The starting design was a 93-residue minibinder that had no convincing resting place on its target, a cupin type-2 domain-containing protein from Actinomycetes (possibly just one domain of it). All structures and binding changes described here were predicted by computation, and none was checked by measurement.

Target sequence: MQIIAKSSLPTIQINGEVAAHILDASKHEGLSVSAFVVDVAADAGPPRHSHPYEEIFIVVDGTVRLEAGGEKIDATPEDIVVVPADVPHKFTALGPGRARMVNIHAAVEVVTEFVPDDDDHNESYAYNRPGN

Starting binder sequence: ELEIKAEIDSKDEISDNLIRQGAAMAAQAIVARLNADESLTEEEVPFRIRLRVRNRSTGVITIIRLRGRAYRNADGELVPGRNPEDYEREEVR

Each mutant was built on the baseline, meaning the best design up to that point, and compared with it. Substitutions always refer to the binder.

The E7T mutant was predicted to associate with the target more readily than the starting design. A defined pose emerged, with T7, in the binder's first strand, packing against target Q13 and sharing a backbone hydrogen bond with it. Threonine's branched side chain favors extended strands, which may have helped this pairing. E7T became the baseline.

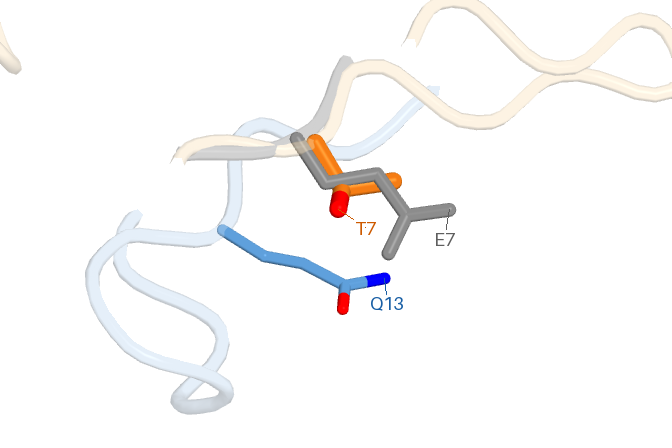
E7T beside target Q13, with the old side chain in gray, the new one in orange and target residues in blue. Dashes in these pictures mark polar contacts in a single prediction; the text goes by what most predictions agree on, which may be fewer bonds.

When R82F was introduced, predicted binding stayed about the same. The loop arginine had lain against target F114, V115 and P116 and hydrogen-bonded to the V115 backbone. In a shifted pose, phenylalanine rested on target A126 instead, apparently an even trade. The baseline was unchanged.

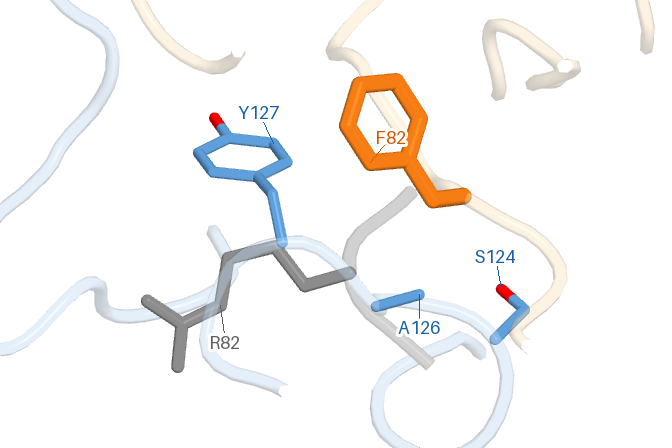
R82F near target S124, A126 and Y127, with the old binder overlaid on the new pose.

For R56Q, the computed effect was neutral. This loop position lost its hydrogen bond to the backbone of target S7, and the shorter glutamine found no lasting partner. New contacts may have compensated: binder D9 hydrogen-bonded to target Q13, while binder Y87 reached target Y127 and N128. R56 was retained.

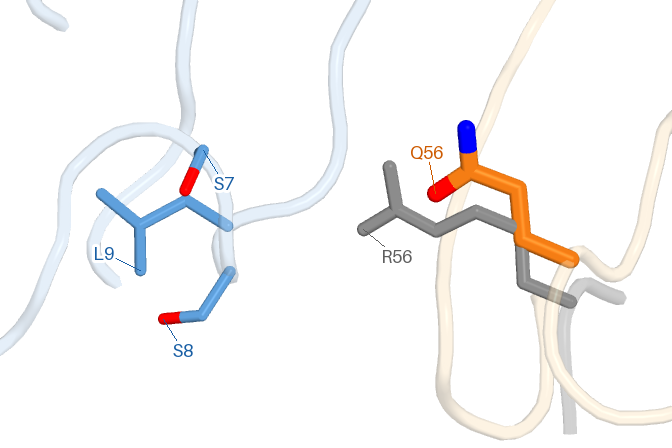
R56Q with target S7, S8 and L9.

The I4L+N83R mutant was expected to bind less readily than the baseline, and its pose became uncertain. I4, in the first strand, had packed against target I14 and N15, whereas loop residue N83 only grazed target E123. Leucine favors strands less than isoleucine does, a possible explanation, but neither substitution was tested alone. Both were dropped.

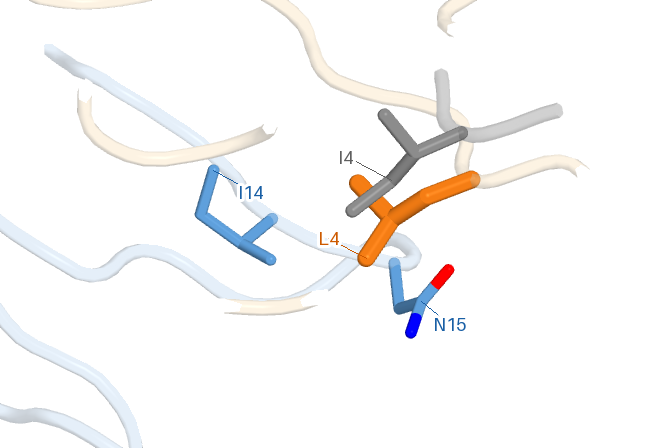
I4L with target I14 and N15.

Introducing I8Y weakened predicted binding sharply and left no reliable pose. I8 had only brushed target T11, so little direct contact was at stake. Perhaps a bulky aromatic ring could not fit here without disturbing the first strand. The mutant was discarded.

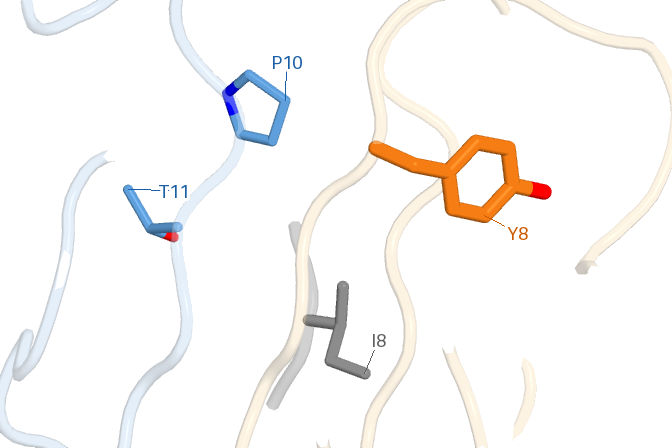
I8Y near target P10 and T11, with the mutant overlaid on the earlier design's pose.

The modelled effect of K11D was favorable. The lysine, in the loop after the first strand, had packed on target S8, which aspartate scarcely reached, so the contacts did not explain the gain. Aspartate often suits tight turns and may have steadied this loop. K11D joined the baseline.

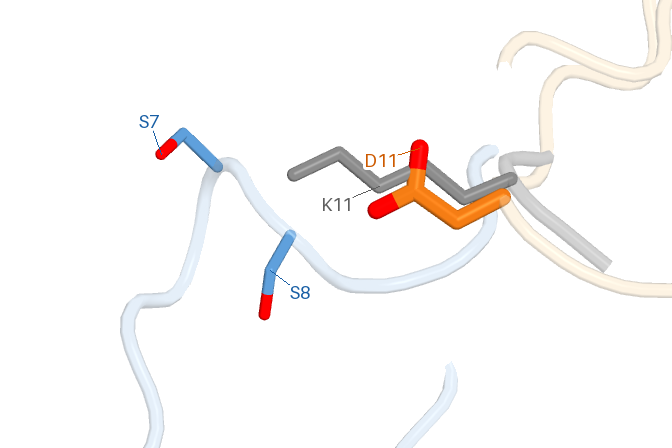
K11D with target S7 and S8.

The R56L+A74E mutant was predicted to associate less readily. R56 had been hydrogen-bonding to the backbone of target S8 and L9, which a leucine side chain cannot do, and L56 settled on target P10 instead. Loop position 74 had no persistent contact before or after.

As the pose moved, binder D9 gained contacts with target P10 and T11, and binder D12 formed a salt bridge with target K27. However, binder S10 left target P10, and binder L18 left target I12 and I22. Those losses may have outweighed the gains, although the two substitutions could not be judged separately. Neither was kept.

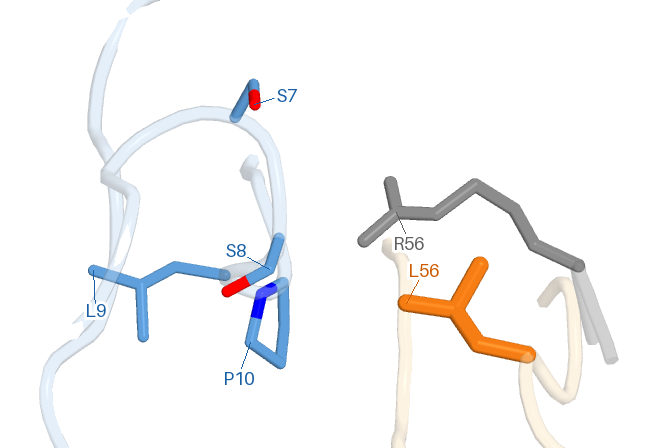
R56L with target S7, S8, L9 and P10.

With N73R in the third strand, expected binding hardly changed. Asparagine had just skimmed target D117, while arginine formed a salt bridge with it and lay against target D119 and D120. The charges matched, but exposed salt bridges often yield little because water already solvates both partners well. The baseline stood.

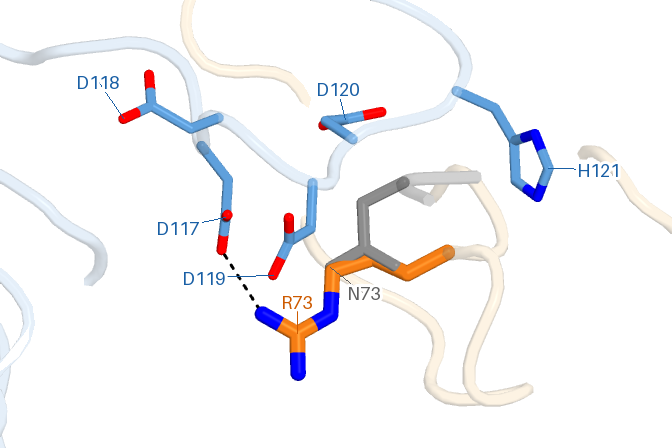
N73R beside the target stretch from D117 to H121.

For Q28L+R82K, the computed effect was strongly unfavorable, and no dependable pose remained. Q28, in the first helix, had packed against target G45, P46 and P47, while R82 had been lightly touching target F114, P116, Y125 and A126. Since position 82 had tolerated phenylalanine, suspicion fell more on Q28L, though this remained an inference. The pair was rejected.

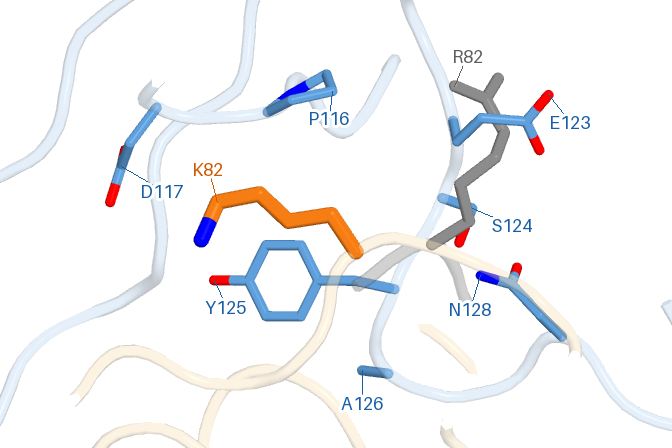
R82K near target P116, D117, E123 to A126 and N128.

The A26F+V79R mutant was predicted to bind far less readily and also lacked a settled pose. A26, in the first helix, had barely reached target I14, and V79, in the fourth strand, had rested on target D117. Phenylalanine might have crowded the helix, or arginine might have disrupted the packing around valine. Neither was carried forward.

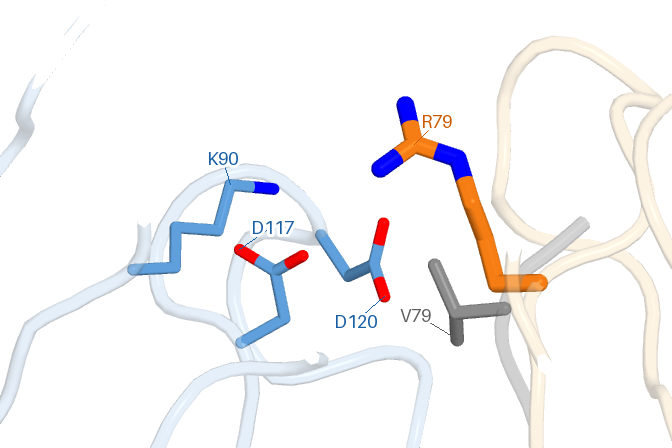
V79R with target K90, D117 and D120.

When Q21M was introduced into the first helix, predicted binding improved. Glutamine had packed on target F36 and hydrogen-bonded to target T112. In a shifted pose, methionine packed against target I12 and F114, and binder M25 replaced binder Q28 against target P46. A flexible, nonpolar side chain plausibly suited these hydrophobic neighbors well enough to repay the lost hydrogen bond. Q21M entered the baseline.

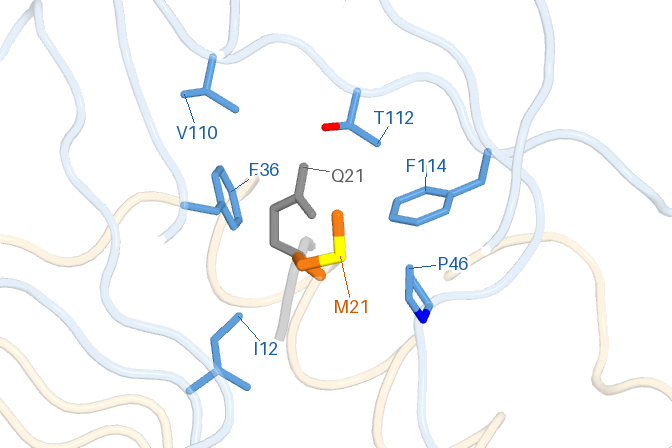
Q21M with target I12, F36, P46, V110, T112 and F114.

The modelled effect of I8V+D9S, both in the first strand, was favorable. Valine, like isoleucine, only brushed target T11 and I12. Serine kept the backbone hydrogen bond to target T11 but gave up aspartate's bond to target Q13. The pose shifted, and binder L18 lost contact with target I22. These contacts offered no clear reason for the gain, although smaller side chains may have let the strands settle together. Both substitutions were adopted.

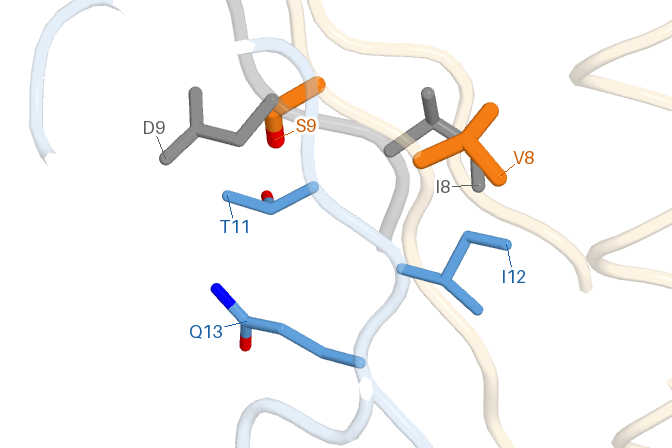
I8V+D9S with target T11, I12 and Q13.

The K5N+E13D mutant was expected to associate more readily than the baseline. Position 5, in the first strand, kept its backbone hydrogen bond with target N15, and loop position 13 had no stable target contact in either form. The contacts left the improvement unexplained, and neither substitution could be credited alone. Both passed into the baseline.

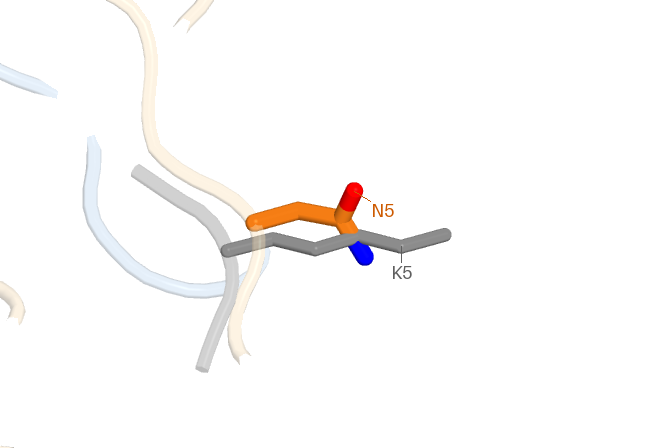
K5N, with no target residue close enough to be drawn.

Introducing R89I left predicted binding about where it was. Neither side chain at this position in the fifth strand held a contact with the target, which fitted the indifference to losing a charge. R89 stayed.

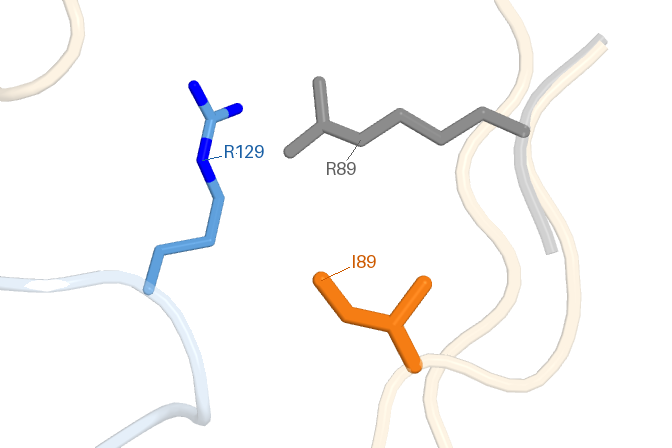
R89I near target R129, with the old binder overlaid on the new pose.

For A26R+N73L, the computed effect was severely unfavorable, and the pose could no longer be placed reliably. A26 had grazed target I14, and N73 had grazed target D118. Both mutants with a large residue at 26 had now lost their pose, suggesting limited room there, though each carried another substitution. The pair was discarded.

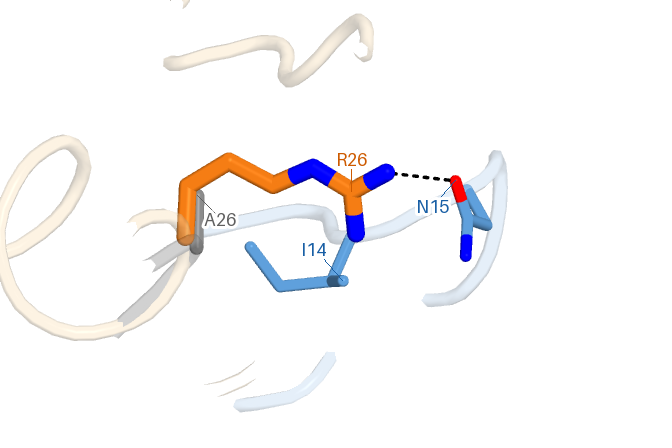
A26R with target I14 and N15.

The R56Q+A74V mutant was predicted to bind less readily. Arginine's hydrogen bonds to the backbone of target S8 and L9 gave way to glancing contacts with target S7 to L9, and position 74 again had no steady partner. The pose shifted, bringing binder D12 into a salt bridge with target K27 and binder M21 onto target P46. R56Q alone had been neutral earlier, so either arginine mattered more in this baseline or A74V carried a cost. Neither was kept.

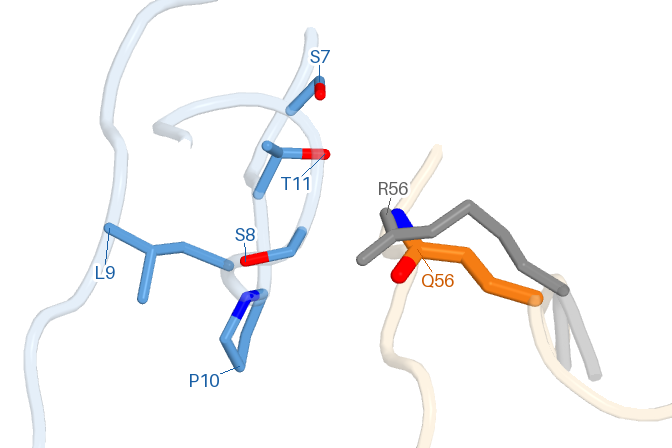
R56Q beside the target stretch from S7 to T11.

With R20Q in the first helix, expected binding stayed about the same. Glutamine preserved arginine's packing on target F114 and added target Y127, suggesting that the positive charge was dispensable. Binder N17 gained a hydrogen bond to the backbone of target T112, and binder P84 and Y87 met target R129 and A126, respectively, without net benefit. The baseline was retained.

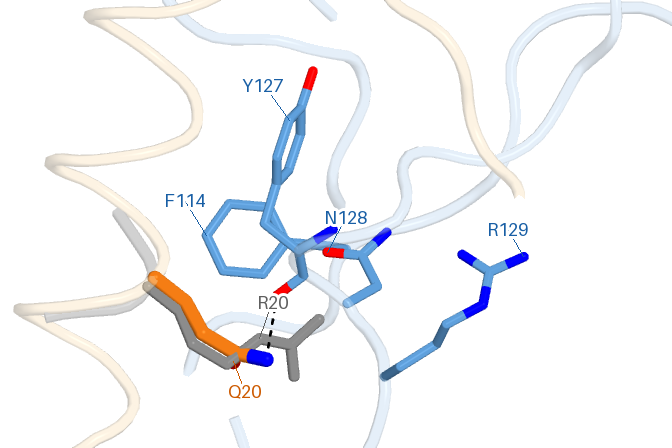
R20Q with target F114, Y127, N128 and R129.

The best design overall was therefore K5N+E7T+I8V+D9S+K11D+E13D+Q21M. It had a confidently modelled interface and was predicted to bind far better than the starting design.

Final binder sequence: ELEINATVSSDDDISDNLIRMGAAMAAQAIVARLNADESLTEEEVPFRIRLRVRNRSTGVITIIRLRGRAYRNADGELVPGRNPEDYEREEVR

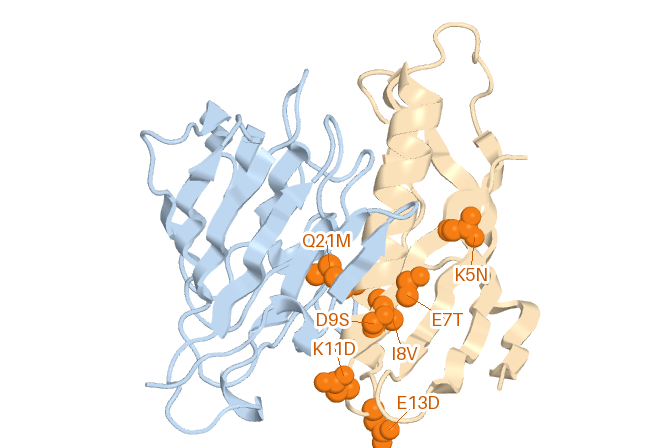
The whole final complex, with the target in pale blue, the binder in pale orange and side chains that differ from the start as orange spheres.

For this target, the predictions favored a binder strand paired along the target's own. Binder N5, T7 and S9 made backbone hydrogen bonds with target N15, Q13 and T11, respectively, flanked by binder I4 on target N15 and binder S10 on target P10. Compact side chains suited this stretch, notably threonine at 7 and the valine and serine pair at 8 and 9, as did aspartate at 11 in the following loop.

The predictions also favored a largely nonpolar helix face. Binder L18, M21, A24 and M25 covered target I12, I14, P46, P47 and F114, with methionine preferred over glutamine at 21. Around them, binder R20, Q28 and A32 rested on target F114, P47 and D43, respectively. From the binder's loops, R56 hydrogen-bonded to the backbone of target S8 and L9, and R82 lay on target P116.

The clearest thing to avoid was a bulky aromatic at binder position 8. Large residues at 26, leucine at 4 or 28, and replacing R56 together with A74 also looked risky, though that evidence came from paired substitutions. Extra peripheral contacts, including a salt bridge to the target's acidic loop, brought no predicted gain.